The target is the flagellar protein FliT: MNHAPHLYFAWQQLVEKSQLMLRLATEEQWDELIASEMAYVNAVQEIAHLTEEVDPSTTMQEQLRPMLRLILDNESKVKQLLQIRMDELAKLVGQSSVQKSVLSAYGDQGGFVLAPQDNLF

The starting antibody Fv, numbered sequentially along each chain, is: VH: QVQLVQSGAEVKKPGASVKVSCKASGYTFSRLEMHWVRQAPGQGLEWIGYIVPLLGKAYYNQKFKNRVTMTRDTSTSTAYMELSRLRSEDTAVYYCARSLTSRLSYQGIIAIWGQGTTLTVSS VL: DIQMTQSPSSLSASVGDRVTITCKASQSLSGFDGNLLNWYQQKPGKAPKLLIYAASSLQSGVPSRFSGSGSGTDFTLTISPVQAEDFATYYCQQSRSRPFTFGAGTKLELK

Predicted structure:
């Protein structure tokens, strides 16, 4: 059977999740951003399964490529904002021991959201 | 440096179980899939499955689904693979291996490999 | 399952030669993000090493004498010029759909 409409909807949902993550990072709602990561990662795994069942036509590729690009852009922006936050927390660590535990929880060694060309650590 | 260190060689009898460990270091363990791949003596490579450590959720090659269990312990950055009801055909080197990146569609591109764990199943 | 057919099963070469290894998939490996065919090198007693990913992308730290090409079902690994350290077994692997599957391997031997 043709899975094209179902696959397209799943990609739209992943775009929306990446946009939510970018909004949460931009608004500095870090606890909510962390809470959203598991849902995002699970959605990535489920869309991988659905995508395996579809041999992409030229038309399908043209429809989905902008979504992939947007998701990757959003991930990159979230990673940049997280890095800025981590740098800010590291600067403040000498001022408060409470903020050390926050910094330790968020480590920048691969982070919550990775860019498509992530370096191996 | 990124490193995957596996537990030592195992010798088992048919019908037994084996659990192999894989300790990861040098990267954020939770973010990248951990694969298990085996290689029988003189043979090619066979994918067993992977686990997503953040989720604790595994995805198996159907060939092994009823006999394999993949787990992890995030506090020690260690992945585990247990294979039950062993047969002589399960004699192989078992590798843990990490995905190249978390990029969508790239889940199956395997970049970093452990040293391997030799399993011998003999009657 | 996608079956991967690799040829030749073995071949002999001298240092300085150009070597071509082919890999054919039973189904197209074209995905939304390129052709999901990967190449590995394995030396005796060692784990495999990633050389090429997504058909033609060179992995970090891999010499440029290794190159990959192809699309759809037909893929090629080229080594030019062959160096002494390149004598090993080479595997193709598809990552387009689970279960991920490997070719049977091509052993490159010193002539």
């Amino acid at each position: 059977m043709n899975h094209a409409p179902h696959l397209y909807f799943a990609w739209q949902q992943l775009v929306e999740k990446s946009q939510l993550m970018l909004r949460l990072a931009t608004e500095e709602q870090w606890d909510e951003l962390i809470a959203s990561e598991m849902a995002y990662v699970n959605a990535v795994q489920e869309i991988a399964h659905l995508t395996e069942e579809v041999d992409p036509s030229t038309t399908m590729q043209e429809q989905l490529r902008p979504m992939l690009r947007l998701i990757l852009d959003n991930e990159s922006k979230v990673k940049q904002l997280l890095q800025i936050r981590m740098d800010e927390l590291a600067k403040l660590v000498g001022q408060s021991s409470v903020q050390k535990s926050v910094l330790s929880a968020y480590g920048d060694q691969g982070g919550f959201v990775l860019a498509p060309q992530d370096n191996l650590f | 440096q990124v490193q995957l260190v596996q537990s030592g060689a195992e010798v088992k009898k048919p019908g037994a179980s084996v659990k192999v460990s894989c300790k990861a270091s040098g990267y954020t363990f939770s973010r990248l899939e951990m694969h298990w791949v085996r290689q029988a003596p003189g043979q090619g490579l066979e994918w067993i499955g992977y686990i997503v450590p953040l989720l604790g959720k595994a995805y198996y090659n159907q060939k092994f689904k009823n006999r394999v269990t993949m787990t992890r312990d995030t506090s020690t950055s260690t992945a585990y693979m247990e294979l039950s009801r062993l047969r002589s055909e399960d004699t192989a080197v078992y590798y843990c291996a990490r995905s190249l990146t978390s990029r969508l569609s790239y889940q199956g591109i395997i970049a970093i490999w452990g040293q391997g764990t030799t399993l011998t199943v003999s009657s | 399952d996608i079956q991967m057919t690799q040829s030749p099963s073995s071949l002999s070469a001298s240092v300085g030669d150009r070597v071509t290894i082919t890999c054919k998939a039973s189904q197209s490996l074209s995905g939304f993000d390129g052709n999901l065919l990967n190449w590995y090198q394995q030396k005796p007693g060692k784990a495999p090493k990633l050389l090429i990913y997504a058909a033609s992308s060179l992995q970090s730290g891999v010499p440029s004498r290794f190159s990959g090409s192809g699309s759809g079902t037909d893929f090629t690994l080229t080594i030019s010029p062959v160096q002494a350290e390149d004598f090993a077994t080479y595997y193709c692997q598809q990552s387009r759909s689970r279960p991920f599957t490997f070719g049977a391997g091509t052993k490159l031997e010193l002539k």

All structures and effects on binding described here are computed predictions, and none has been tested in an experiment.

The first variant, VL R98Y, scores far below the starting design, which remains the baseline. In CDR-L3, VL Arg98 lies against target Glu52, forms a salt bridge with it and adds a hydrogen bond from its own backbone. With tyrosine, the model finds no reliable pose, so there are no new contacts to compare. A bulky, rigid ring may be hard to accommodate here.

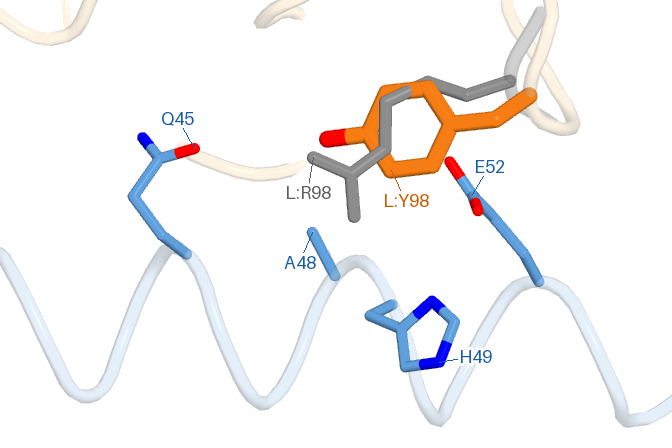
VL R98Y laid onto the baseline pose near target Gln45, His49 and Glu52, with the old side chain gray, the new one orange and target residues blue. Only one of the repeated predictions is pictured each time, with dashes for its possible hydrogen bonds; the text goes by what most predictions agree on, which may be fewer bonds.

VL R96Y, in the same loop, is also expected to be a much weaker binder and is dropped. VL Arg96 hydrogen-bonds to the backbone of target Thr51 and Val54, whereas the tyrosine variant cannot be placed with confidence. Arginine's flexible chain ends in hydrogen-bond donors suited to backbone carbonyls, an arrangement that tyrosine probably cannot imitate.

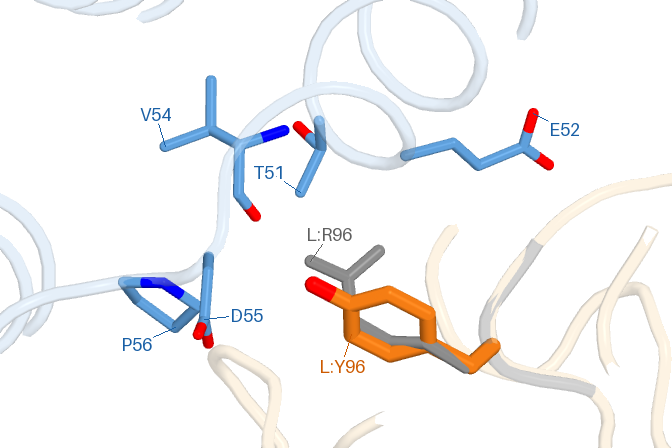
VL R96Y laid onto the baseline pose beside target Thr51, Val54 and Asp55.

VH T28S leaves predicted binding essentially unchanged, so threonine stays. In CDR-H1, VH Thr28 rests against target Gly110, while serine, a methyl group smaller, only grazes target Gly107. This contact seems to contribute little.

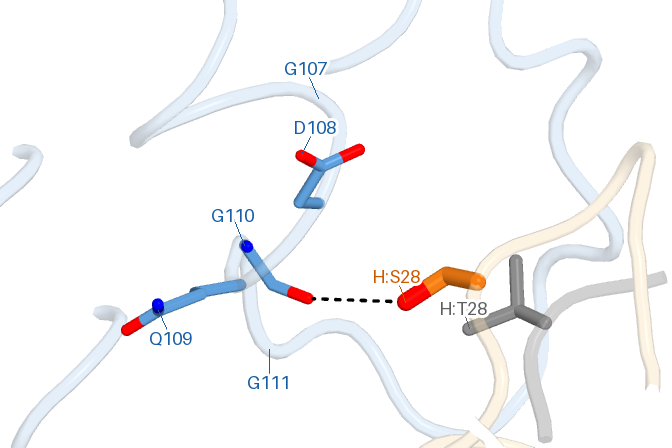
VH T28S beside the target stretch from Gly107 to Gly111.

VL G31L is predicted to strengthen binding greatly and becomes the baseline. Glycine at this CDR-L1 position has no lasting contact, but leucine packs against target Thr51. The pose also shifts: neighboring VL Phe32 leaves target Pro56, meets target Leu68 and Phe121, and gains a backbone hydrogen bond to target Gln61, while VL Asp33 loses target Leu68. The benefit plausibly comes from both the added nonpolar surface and the reseating of the loop.

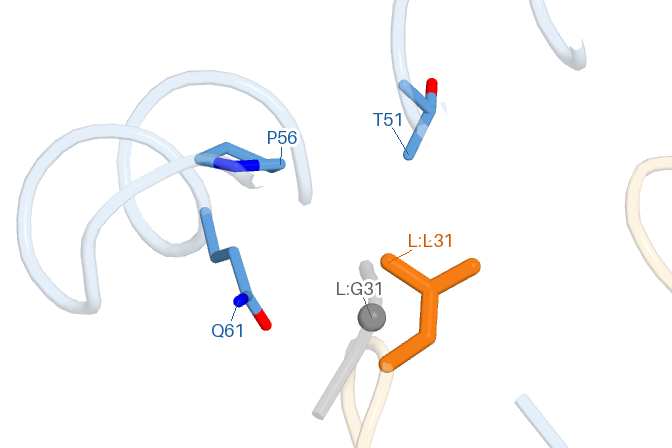
VL G31L with target Thr51, Pro56 and Gln61.

VL G34Y scores level with this new baseline and is not kept. VL Gly34, also in CDR-L1, makes no steady contact, and tyrosine only brushes target Leu68 and Leu72, while VL Phe32 loses target Phe121. A large side chain apparently gains little by approaching a hydrophobic surface without settling into it.

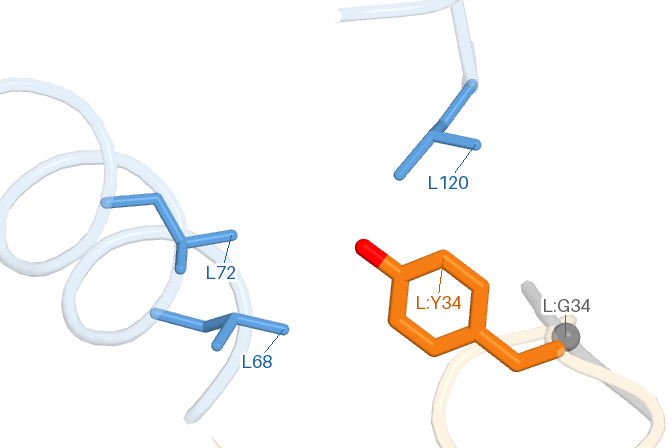
VL G34Y near target Leu68, Leu72 and Leu120.

With VL L31V, predicted binding weakens sharply, so leucine is retained. VL Leu31 sits against target Thr51, but the valine variant has no dependable pose. Valine is shorter and branches closer to the backbone, which suggests that reach and shape matter here beyond hydrophobicity alone.

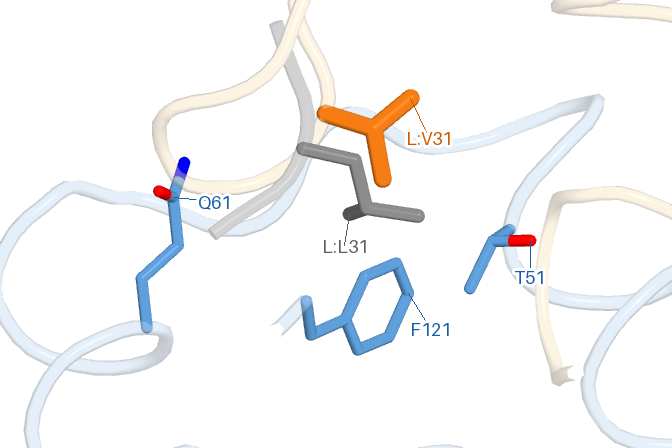
VL L31V with target Thr51, Gln61 and Phe121.

VH R103N scores below the baseline and is set aside. In CDR-H3, VH Arg103 packs against target Leu72 and Phe121, a reminder that arginine offers a long hydrocarbon stem as well as a charge. The shorter asparagine merely skims target Leu72, Ala115 and Leu120. VH Ser105 picks up target Phe121, but this does not seem to replace the lost packing.

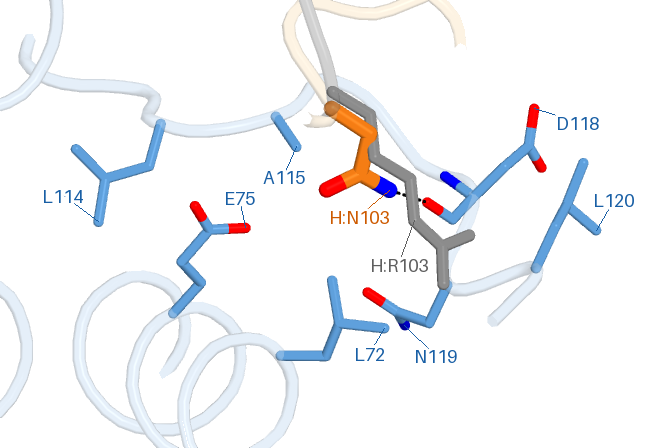
VH R103N near target Leu72, Glu75, Ala115 and Leu120.

The double mutation VH T101F/Y106V makes no appreciable difference to predicted binding, and the baseline stands. Within CDR-H3, VH Thr101 lightly touches target Ala115 and Pro116, and phenylalanine finds no steady partner. Valine at VH 106 keeps the tyrosine's contacts with target Leu120 and Phe121, while VH Leu104 gains target Leu68. The ring at VH 106 may be dispensable, although the two mutations could also offset each other.

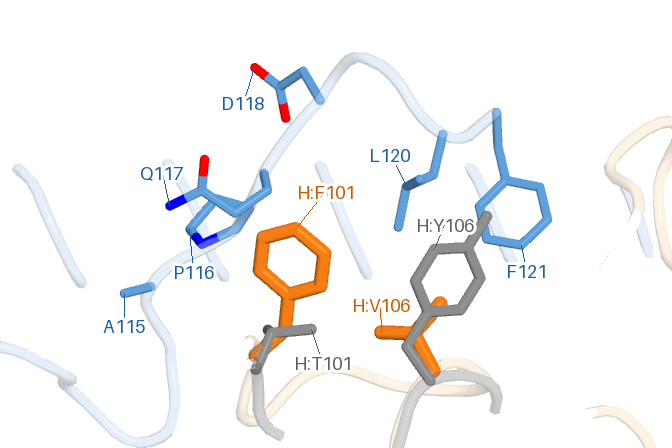
VH T101F/Y106V with target Ala115, Pro116, Leu120 and Phe121.

VL S57N likewise scores about the same as the baseline and is not carried forward. This CDR-L2 serine has no stable contact, and asparagine only just reaches target Asn119. The position probably lies too far toward the rim for a modest polar substitution to matter.

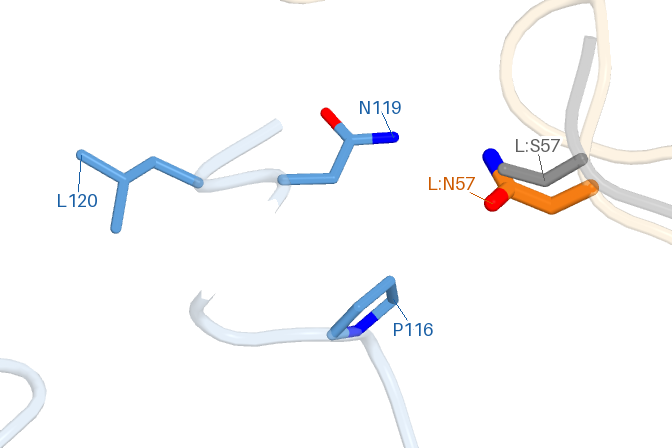
VL S57N near target Pro116, Asn119 and Leu120.

The variant VH R103G/VL R96I is expected to be a weaker binder and is discarded. Glycine gives up the packing of VH Arg103 on target Leu72 and Phe121, leaving a faint contact with target Val113. Isoleucine loses both the hydrogen bond from VL Arg96 to the target Thr51 backbone and the salt bridge that this arginine now makes with target Asp55. VL Phe32 also loses target Phe121. Each arginine was costly to replace on its own earlier, so both mutations may contribute.

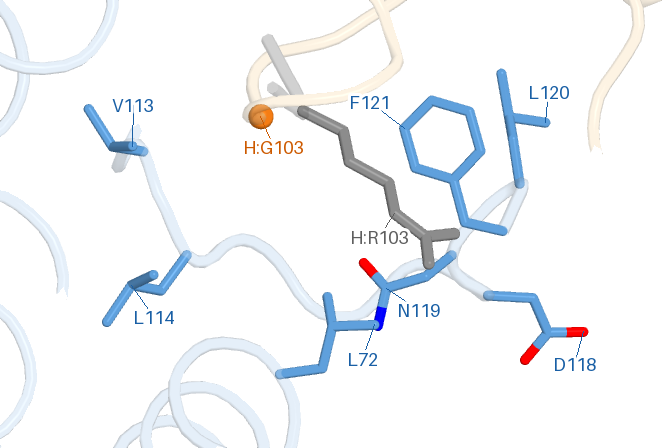
VH R103G with target Leu72, Val113 and Phe121.

VH S105F scores above the baseline and takes its place, joining VL G31L. Serine at this CDR-H3 position hardly touches target Phe121, whereas phenylalanine packs against Trp11, Ile47 and Thr51 on the target's helices. VH Leu104 loses target Leu14 and VL Phe32 loses target Phe121, but covering this largely nonpolar patch with an aromatic ring appears to outweigh those losses.

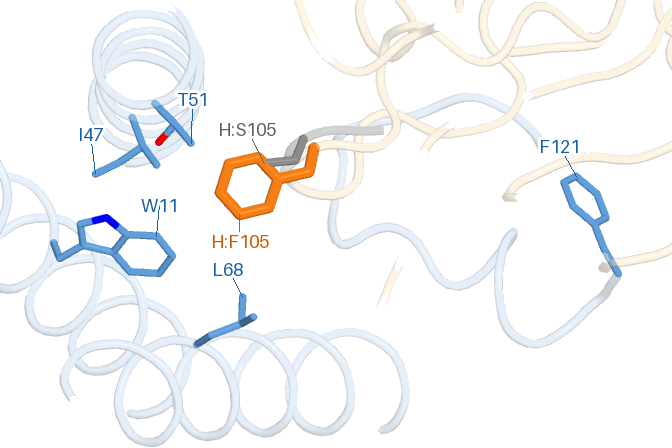
VH S105F with target Trp11, Ile47, Thr51 and Leu68.

Predicted binding holds steady with VH L32N/L55I, and neither mutation is kept. In CDR-H1, asparagine removes a marginal contact between VH Leu32 and target Gln117. In CDR-H2, isoleucine covers target Met38, Val41 and Asn42 just as VH Leu55 does, so this surface seems to accept either aliphatic shape. VH Arg31 loses target Val113 without an evident cost.

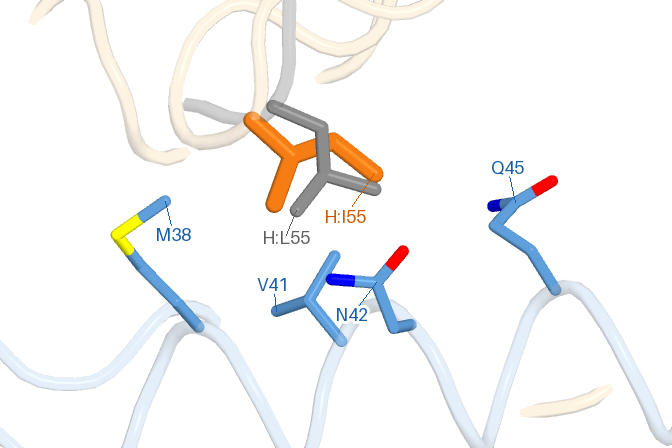
VH L55I against target Met38, Val41, Asn42 and Gln45.

VL R98P scores on a par with the baseline, which keeps its arginine. Proline still packs against target Glu52 but gives up the salt bridge and backbone hydrogen bond to it, along with a hydrogen bond to target Gln45. As the pose shifts, VH Glu33 hydrogen-bonds to target Gln45, and VH Tyr50 and VH Tyr59 engage target His49. Meanwhile, VH Arg31 loses target Val113 and VL Arg96 loses its bond to target Thr51. The gains may balance the losses. Since the arginine can be spared, the earlier tyrosine result more likely reflects poor fit than missing charge.

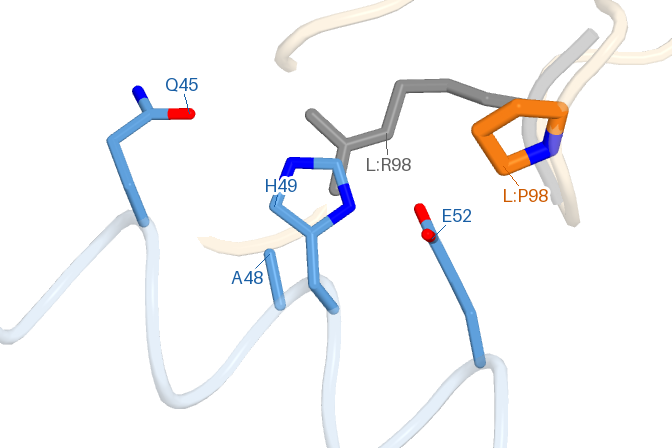
VL R98P near target Gln45, Ala48, His49 and Glu52.

VL G34D/S97K is expected to be a stronger binder, and both mutations enter the baseline. In CDR-L3, VL Ser97 scarcely reaches target Glu52, while lysine lies along it and forms a salt bridge with target Asp55. VL Asp34, like the glycine before it, has no steady contact. The pose shifts too: VH Tyr50 packs against target Gln45, VH Ser102 hydrogen-bonds to target Lys79, and VH Leu104 trades target Ile47 for Leu14. A positive charge beside an acidic patch is an appealing explanation, but no variant separates the two mutations, and the aspartate could act indirectly.

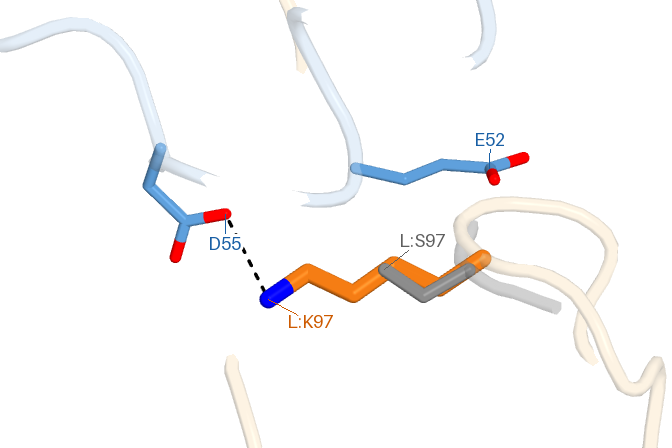
VL S97K beside target Glu52 and Asp55.

VH S102T/VL F32T is predicted to weaken binding greatly and is rejected. VL Phe32 nestles among target Trp11, Gln61, Leu64, Arg65 and Leu68, with a backbone hydrogen bond to Gln61, and threonine retains only Leu68. At VH 102, threonine exchanges the hydrogen bond to target Lys79 for contact with target Val113. In the shifted pose, VH Tyr50 loses target Gln45 and VH Leu54 loses target Glu37, although other VH residues gain some packing. Removing the aromatic ring is the likeliest cause, but its effect is not isolated.

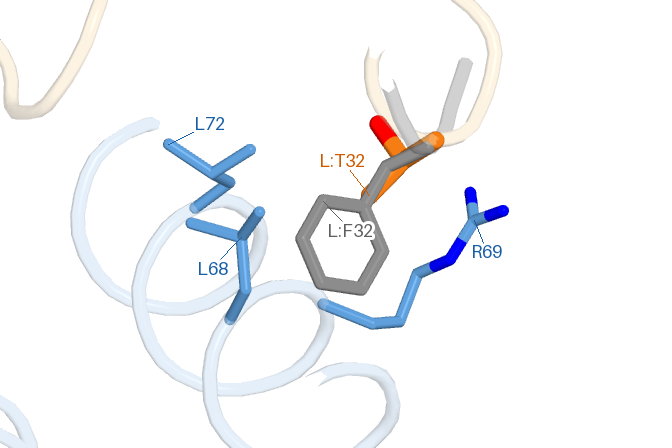
VL F32T near target Leu68, Arg69 and Leu72, with the old binder laid onto the new pose.

VH V52L/VL L31F scores below the baseline and is not adopted. Both side chains grow and touch more of the target: VH Leu52 adds Val41 to the existing Gln45 contact, and VL Phe31 adds Thr51 and Gln61 to Pro56. The pose moves, however, costing the packing of VH Tyr50 on target Gln45 and of VH Leu104 on target Leu14, as well as the bond from VH Ser102 to target Lys79. Extra bulk at either site may disturb the fit elsewhere.

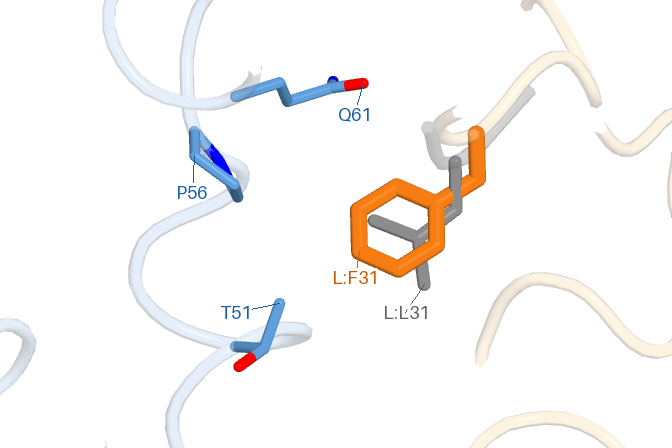
VL L31F with target Thr51, Pro56 and Gln61.

The best design overall carries VH S105F and VL G31L/G34D/S97K. It is expected to be a much stronger binder than the starting design, and its interface is modeled with confidence.

Its sequence is: VH: QVQLVQSGAEVKKPGASVKVSCKASGYTFSRLEMHWVRQAPGQGLEWIGYIVPLLGKAYYNQKFKNRVTMTRDTSTSTAYMELSRLRSEDTAVYYCARSLTSRLFYQGIIAIWGQGTTLTVSS VL: DIQMTQSPSSLSASVGDRVTITCKASQSLSLFDDNLLNWYQQKPGKAPKLLIYAASSLQSGVPSRFSGSGSGTDFTLTISPVQAEDFATYYCQQSRKRPFTFGAGTKLELK

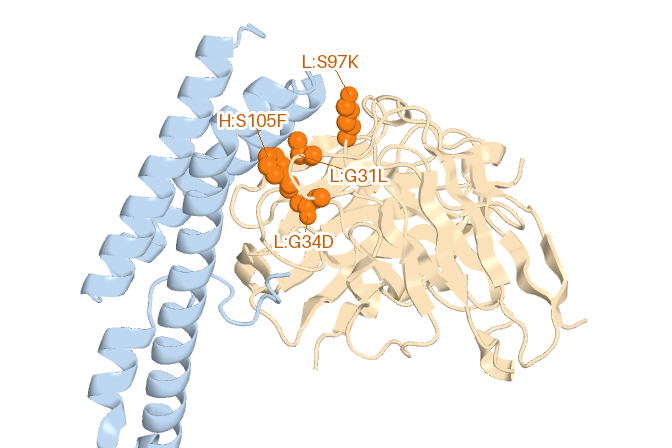
The final complex, with FliT pale blue, the binder pale orange and the side chains that differ from the start as orange spheres.

Against FliT, the predictions favor a hydrophobic center with polar contacts around it. Aromatic rings at VL 32 and VH 105 meet target Trp11 and Leu68, supported by VH Leu104 on target Trp11, Leu14 and Val44. Leucine is the preferred residue among those tried at VL 31, and a long side chain at VH 103 reaches target Leu72. Aliphatic residues at VH 52, 54 and 55 cover the target helix from Glu37 to Gln45, where VH Tyr50 adds a hydrogen bond.

Around this center, the models favor basic residues at VL 96 and 97, facing the acidic patch of target Glu52 and Asp55. VL Arg98 joins them, although proline is tolerated there. The final model also pairs VH Arg31 with target Glu37, VL Asp33 with target Arg65 and VH Ser102 with target Lys79, none of which is tested alone.

The predictions argue against tyrosine at VL 96 or 98, glycine or valine at VL 31, and a short side chain at VH 103. With less certainty, because the mutations come in pairs, they also discourage shrinking VL Phe32 or enlarging VH 52 and VL 31 together. Substitutions that only graze the target offer little predicted gain.